Mutational analysis of a minibinder against a LysR family transcriptional regulator

The target is a LysR family transcriptional regulator from an unclassified Sphingobium, possibly a single domain of it.

Target sequence: MMQNSHANFSSEPKPRRSQIPANQTREIEALRTFRLLWLETFVAVAFNGSITAAGKALGLNQSNATRQIQALEKWLGQKLLVRTKPVELTPVGEDFVAIAHNLLDSLADARARRKALPTDPDYIPVCQRQFEYDDSEIDPSLPKEIRQRIAARMWSF

Starting binder sequence: SDEEYQSEMIEIYYYLLMLKKSSSSMRRIIFRIMYSRLRKLLKRAEGSQREEIEKVIDELKELEAEKDEKEFSEKLDEVLEEIYEKLKN

Modelled complex:
């Protein structure tokens, strides 16, 4: 009986679909122009330390690989790379690369599971996996300030 | 300064924790991030802090070079403990 769940029933009317907050709507709409090749290229640059080498790994020439990075940066509104030798990430790039890598891994994993077993009773869709804060990985003996800064890094991007 | 040093050691500790759950390709990216941060910190460091930063860099290189997963995990725990002791003070 789904209505006896742990969720609190609210006497307030449920919002209509058109009443999603405007800022969240703008972020969802921005995804319409988003291209996975941008992420693939960015992660490959982070892995190789070189735009040329990343392009080669993806079958893109250097100018095309650069264009993918620039498109991602324009879409985010932030620079992700510093043109050093080897190429380094900006602070935003350091935070974003983990998100980018995880998104690519999640899509690849989802595709692999669909091919492996259509009726796997243990399959849990990626979107339904727990997104729980697991503080067991943060040593409780660390000073409180340090734990809070590590946790903040884990939960914010 | 001591504040800047501690701030960067917090960042290194965070990335070391990420290594525990990272694929091999993500590990390579994380090591590159850590080296980049430490080399920049080293350029600004003076006195005994330079030696401490160089030691951390050398330890990270040894960790990255470890091909055996069991040994990598054990060495990672050792490096985490060492950085933890720096943060505890």
């Amino acid at each position: 009986m789904m209505q006896n769940s742990h969720a609190n029933f609210s006497s307030e009317p449920k919002p209509r679909r058109s009443q999603i907050p405007a800022n969240q709507t703008r972020e969802i709409e921005a995804l319409r122009t988003f291209r996975l090749l941008w992420l693939e290229t960015f992660v490959a640059v982070a892995f190789n330390g070189s735009i040329t080498a990343a392009g080669k790994a993806l079958g893109l020439n250097q100018s095309n690989a650069t264009r993918q990075i620039q498109a991602l940066e324009k879409w985010l509104g932030q620079k992700l790379l510093v043109r050093t030798k080897p190429v380094e990430l900006t602070p935003v790039g350091e935070d974003f690369v983990a998100i980018a890598h995880n998104l690519l891994d999640s899509l690849a994993d989802a595709r692999a599971r669909r091919k492996a077993l259509p009726t796997d009773p243990d399959y849990i869709p990626v979107c339904q996996r727990q997104f729980e804060y697991d503080d067991s990985e943060i040593d409780p003996s660390l000073p409180k300030e340090i734990r809070q800064r590590i946790a903040a890094r884990m939960w914010s991007f | 300064s001591d504040e800047e040093y501690q701030s960067e050691m917090i960042e290194i500790y965070y990335y070391l924790l990420m290594l525990k759950k990272s694929s091999s390709s993500m590990r390579r990216i994380i090591f590159r991030i850590m080296y980049s941060r430490l080399r920049k910190l080293l350029k600004r460091a003076e006195g005994s802090q330079r030696e401490e930063i160089e030691k951390v860099i050398d330890e990270l290189k040894e960790l990255e070079a470890e091909k055996d997963e069991k040994e990598f995990s054990e060495k990672l725990d050792e490096v985490l403990e060492e950085i933890y002791e720096k943060l505890k003070n």

All structures here are predicted, and every binding outcome is inferred from them rather than measured.

If the starting binder, the first incumbent, is mutated from isoleucine 29 to tyrosine, lysine 40 to alanine and tyrosine 84 to glutamine, it is predicted to bind far worse. In the incumbent, Ile29 rests on target Ala46, Phe47 and Val97, Lys40 forms a salt bridge with target Glu88, and Tyr84 contacts target Ser141 and Leu142. The mutant cannot be placed reliably on the target, and no one mutation can be blamed.

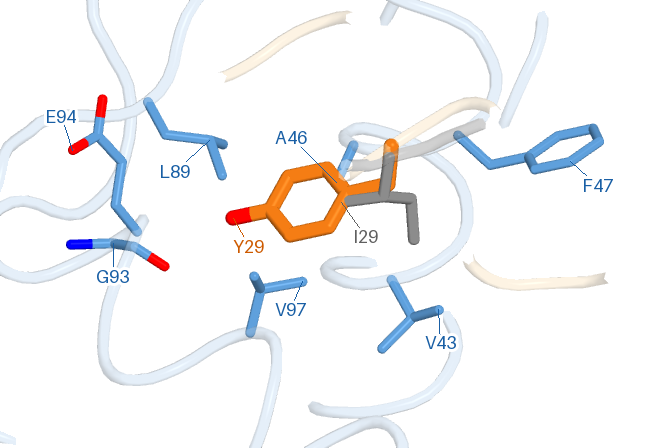
Isoleucine 29 (gray) to tyrosine (orange), overlaid on the incumbent's pose, with target residues including Ala46, Phe47 and Val97 in blue. Dashes in these pictures mark polar contacts in a single prediction; the text counts only contacts that most of the models share.

The mutant with glutamate 11 to glutamine, tyrosine 14 to leucine and arginine 28 to leucine is predicted to bind far less strongly than the incumbent. It gives up a charge paired with target Arg153, a ring lying against target Arg153 and Met154, and a hydrogen-bond donor to the backbone of target Phe47. These losses may compound, although no dependable complex emerges to show how.

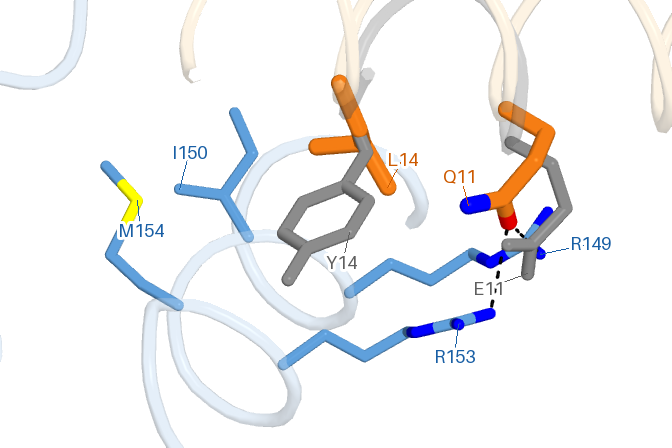
Tyrosine 14 to leucine and glutamate 11 to glutamine, near target Arg153 and Met154.

The model suggests that lysine 21 to arginine with glutamate 81 to glutamine leaves affinity higher than before. Arg21 keeps the salt bridge to target Glu137 and adds packing against target Tyr133, plausibly because its flat guanidinium group suits an aromatic neighbour. Binder position 81 makes no persistent contact in either form, so Arg21 is the likelier cause. Both mutations are carried forward.

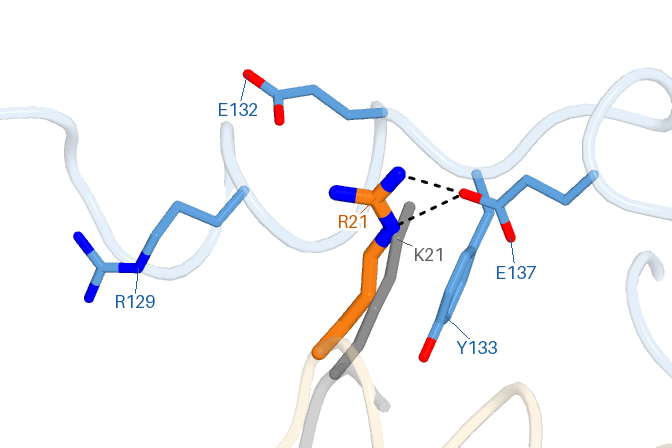
Lysine 21 to arginine, near target Tyr133 and Glu137.

Against the incumbent, tyrosine 15 to phenylalanine with tyrosine 84 to isoleucine roughly ties on predicted binding and is not adopted. Phe15 trades a hydrogen bond to target Arg153 for contact with target Glu94. Ile84 loses the hydrogen bond to target Ser141 but still meets target Asp139 and Leu142. Neither hydroxyl appears essential, although new packing elsewhere may compensate.

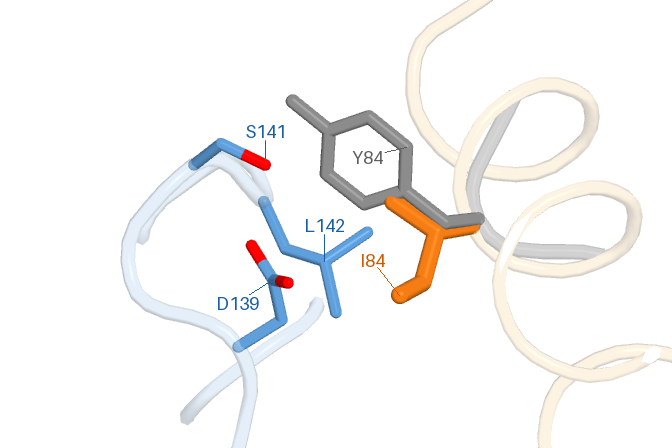
Tyrosine 84 to isoleucine, near target Asp139, Ser141 and Leu142.

If the binder is mutated from glutamate 3 to tyrosine and leucine 87 to isoleucine, it is expected to bind much worse. The salt bridge from Glu3 to target Arg149 disappears, and Tyr3 finds no lasting partner. Binder residue 87 shifts from target Ile146 to Leu142, and binder Gln6 also leaves Ile146. Either the lost charge pair or the reduced cover of this hydrophobic residue could be responsible.

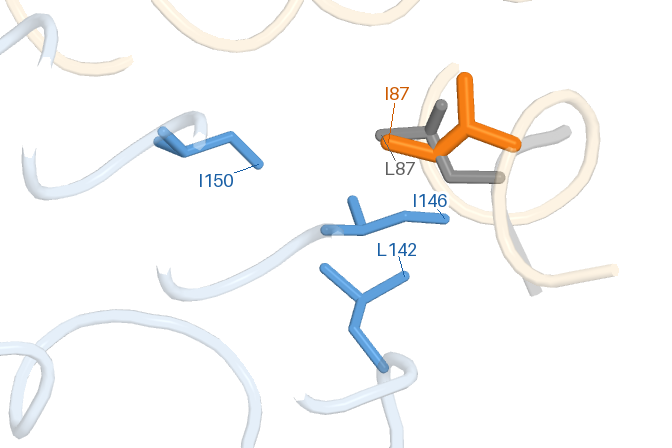
Leucine 87 to isoleucine, near target Leu142, Ile146 and Ile150.

The mutant with isoleucine 33 to leucine and lysine 88 to glutamine is computed to bind far less strongly than the incumbent. Ile33 sits against target Leu89 and Glu94, whereas Lys88 only grazes target Leu142 and Pro143. This suggests that the shape of β-branched Ile33 matters, but the mutant's placement is too uncertain to confirm it.

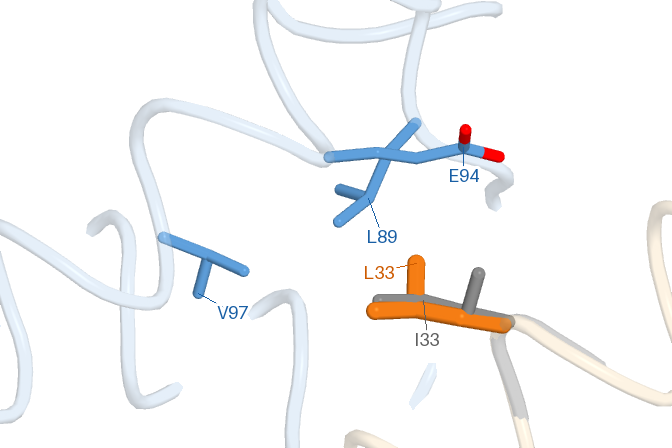
Isoleucine 33 to leucine, overlaid on the incumbent's pose, near target Leu89, Glu94 and Val97.

The model suggests that tyrosine 15 to arginine, methionine 18 to glutamine and serine 23 to aspartate together raise affinity. Arg15 replaces a hydrogen bond to target Arg153 with a salt bridge to target Asp95. Asp23, in a binder loop, gains a hydrogen bond to target His101, while binder residue 18 stays peripheral. The gains apparently outweigh placing Arg15 and Asp23 near like charges, target Arg153 and Asp105 respectively. This mutant becomes the incumbent.

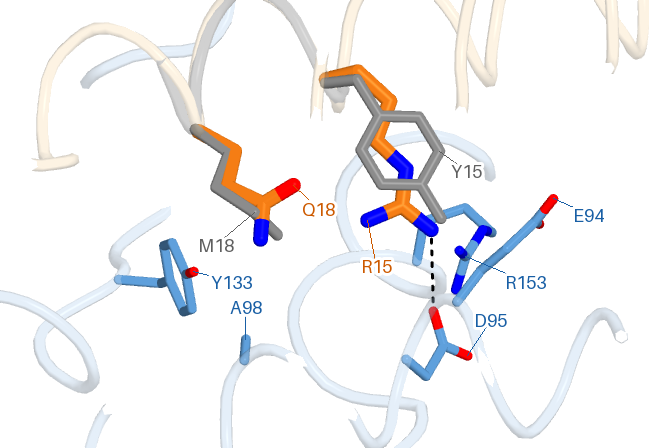
Tyrosine 15 to arginine and methionine 18 to glutamine, near target Asp95, Ala98, Tyr133 and Arg153.

Against the incumbent, isoleucine 29 to tyrosine with lysine 40 to glutamine loses heavily on predicted binding. Tyr29 keeps the isoleucine's partners and also reaches target Val43 and His101, but binder Asp23, Ser25 and Met26 each lose an interaction, as though crowded by the ring. Neutral Gln40 also forfeits the salt bridge to target Glu88, so the cost may be shared.

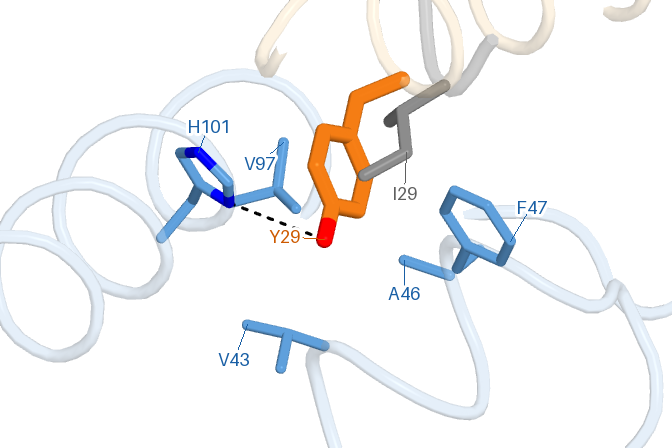
Isoleucine 29 to tyrosine, among target Val43, Ala46, Phe47, Val97 and His101.

If the binder is mutated from tyrosine 14 to methionine and arginine 28 to serine, it is predicted to bind worse. Met14 stays on target Arg153 but exchanges target Met154 for Ile150 and Phe157. Ser28 still touches target Phe47 but seems too short to hydrogen-bond to its backbone. Binder Gln6 and Tyr13 also lose hydrogen bonds, suggesting a less well seated first helix.

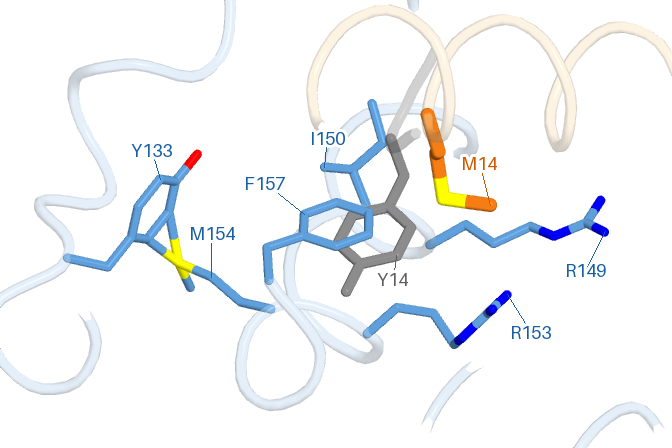
Tyrosine 14 to methionine, near target Ile150, Arg153, Met154 and Phe157.

The mutant with serine 25 to phenylalanine and lysine 40 to arginine is expected to bind more strongly than the incumbent. Phe25 gives up a hydrogen bond to target His101 and instead lies across target Val43, Phe47 and His101, a largely nonpolar surface suited to a ring. Arg40 keeps the salt bridge to target Glu88 and adds another to target Glu94. Either could supply the gain, and both are carried forward.

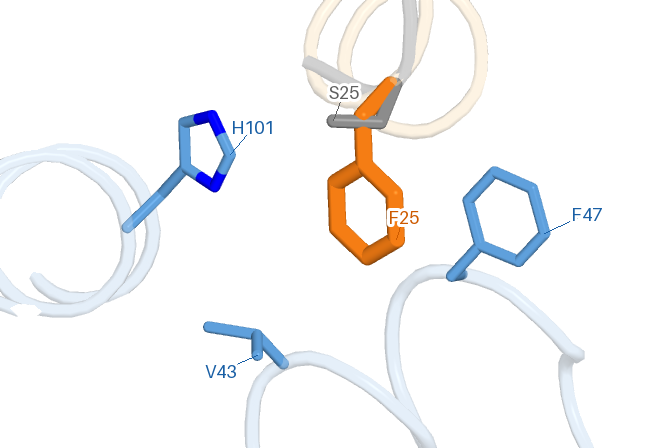
Serine 25 to phenylalanine, near target Val43, Phe47 and His101.

The model suggests that tyrosine 84 to tryptophan with leucine 87 to glycine leaves affinity lower than before. Tyr84 contacts target Asp139, Ser141 and Leu142, and Leu87 covers target Ile146, but neither replacement engages the target consistently. Tryptophan may fit poorly, while glycine removes a hydrophobic side chain and may loosen the binder's fourth helix.

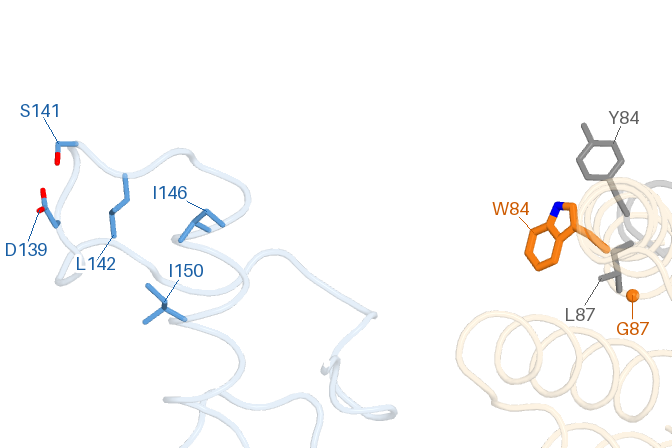
Tyrosine 84 to tryptophan and leucine 87 to glycine, near target Asp139, Leu142 and Ile146.

Against the incumbent, tyrosine 14 to histidine with arginine 15 to tyrosine loses on computed binding. His14 retains contact with target Arg153 and Met154. Tyr15 recovers its hydrogen bond to target Arg153 at the expense of the salt bridge to target Asp95. This is consistent with a useful charge pair, although the smaller, more polar ring of His14 may also contribute to the loss.

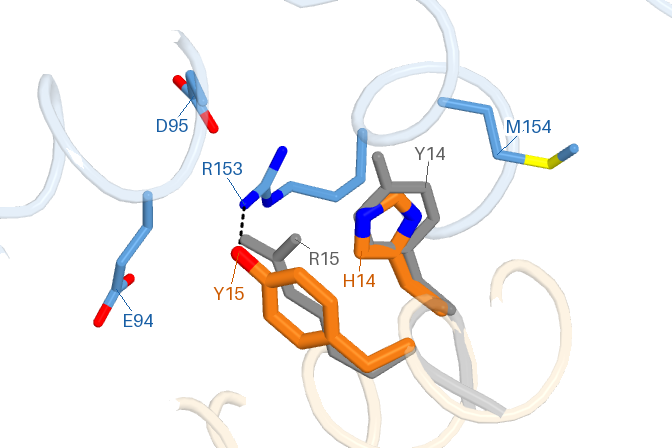
Arginine 15 to tyrosine and tyrosine 14 to histidine, near target Asp95, Arg153 and Met154.

If the binder is mutated from arginine 28 to leucine and lysine 88 to histidine, it is expected to bind worse. Leu28 preserves packing with target Phe47, but its side chain cannot donate the hydrogen bond to that backbone. Binder Arg40 also loses its salt bridge to target Glu94. A new hydrogen bond from His88 to the backbone of target Ser141 apparently fails to compensate.

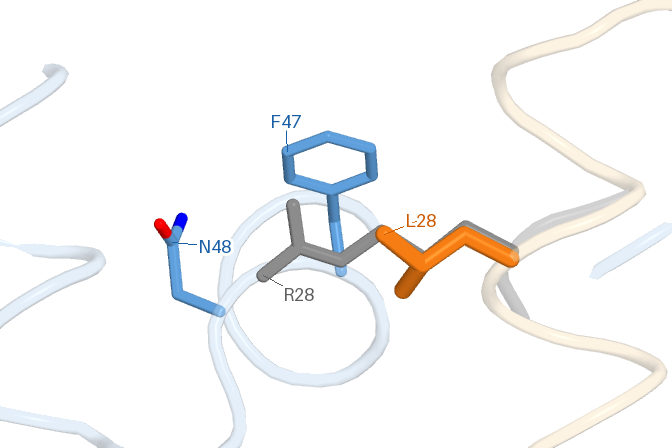
Arginine 28 to leucine, near target Phe47 and Asn48.

The mutant with serine 36 to alanine and tyrosine 84 to alanine is predicted to bind about as strongly as the incumbent, which is retained. Hydrogen bonds from these positions to target Glu88 and Ser141 vanish, yet Ala36 still touches Glu88, and Ala84 still meets target Asp139 and Leu142. Elsewhere, binder Arg21 loses its salt bridge while binder Ser7, Tyr13 and Lys88 gain contacts, so the effects may cancel.

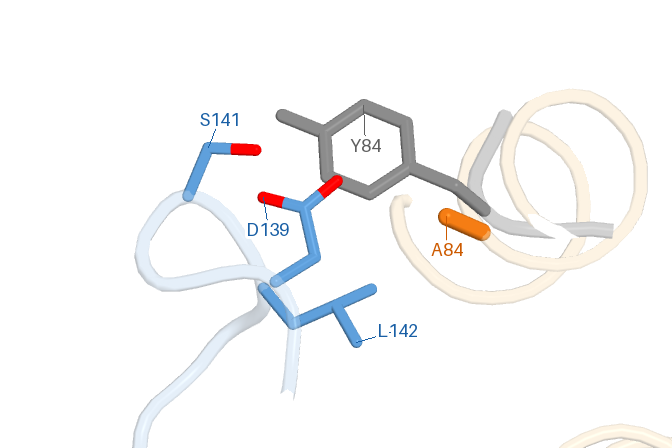
Tyrosine 84 to alanine, near target Asp139, Ser141 and Leu142.

The model suggests that tyrosine 14 to phenylalanine, serine 36 to alanine and glutamate 71 to lysine leave affinity roughly where it was, and the incumbent stands. Phe14 keeps target Arg153 and Met154 as partners and adds target Tyr133. Ala36 again rests on target Glu88, and binder position 71 has no regular partner. The hydroxyls of binder Tyr14 and Ser36 thus seem dispensable.

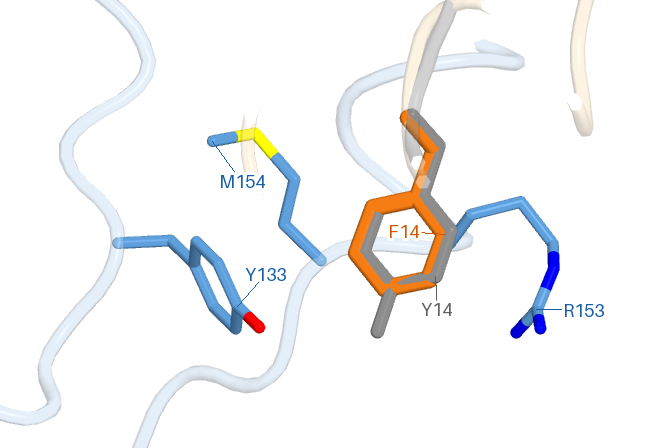
Tyrosine 14 to phenylalanine, near target Tyr133, Arg153 and Met154.

The best design overall carries Arg15, Gln18, Arg21, Asp23, Phe25, Arg40 and Gln81, and is predicted, with a confidently modelled interface, to bind far better than the starting binder.

Final binder sequence: SDEEYQSEMIEIYYRLLQLKRSDSFMRRIIFRIMYSRLRRLLKRAEGSQREEIEKVIDELKELEAEKDEKEFSEKLDEVLQEIYEKLKN

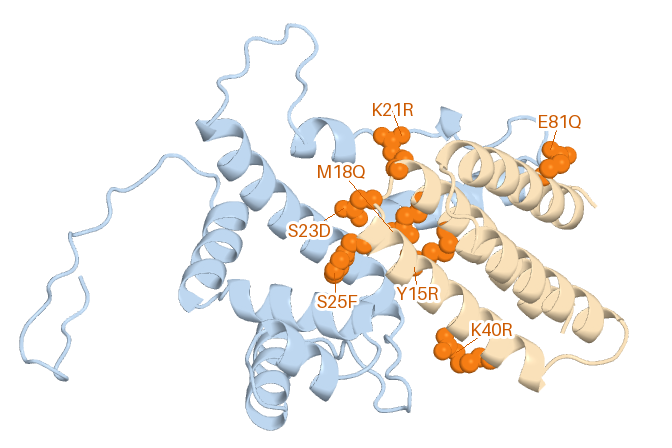
The final complex, with the target pale blue, the binder pale orange and side chains that differ from the start as orange spheres.

Because every mutant combines mutations, the preferences of single positions remain inferences. On the binder's second helix, the predictions favor closely fitted nonpolar side chains, Phe25, Ile29 and Ile33, over target Val43, Ala46, Phe47, Leu89 and Val97. Around these, they favor Arg28 as a donor to the target's Phe47 backbone and Asp23 as a partner for target His101. Arginines at binder positions 15, 21 and 40 suit the acidic target residues Asp95, Glu137, Glu88 and Glu94. Binder position 14 appears to want tyrosine or phenylalanine against target Arg153 and Met154, and position 87 leucine against target Ile146.

The predictions tolerate alanine at binder position 36 and isoleucine or alanine at 84. They argue against tyrosine at 29, a neutral residue at 40 and any tested replacement of Arg28 or Leu87, and more tentatively against losing Glu3 or placing tryptophan at 84. Even exchanges between leucine and isoleucine, at binder positions 33 and 87, accompany large predicted losses of binding.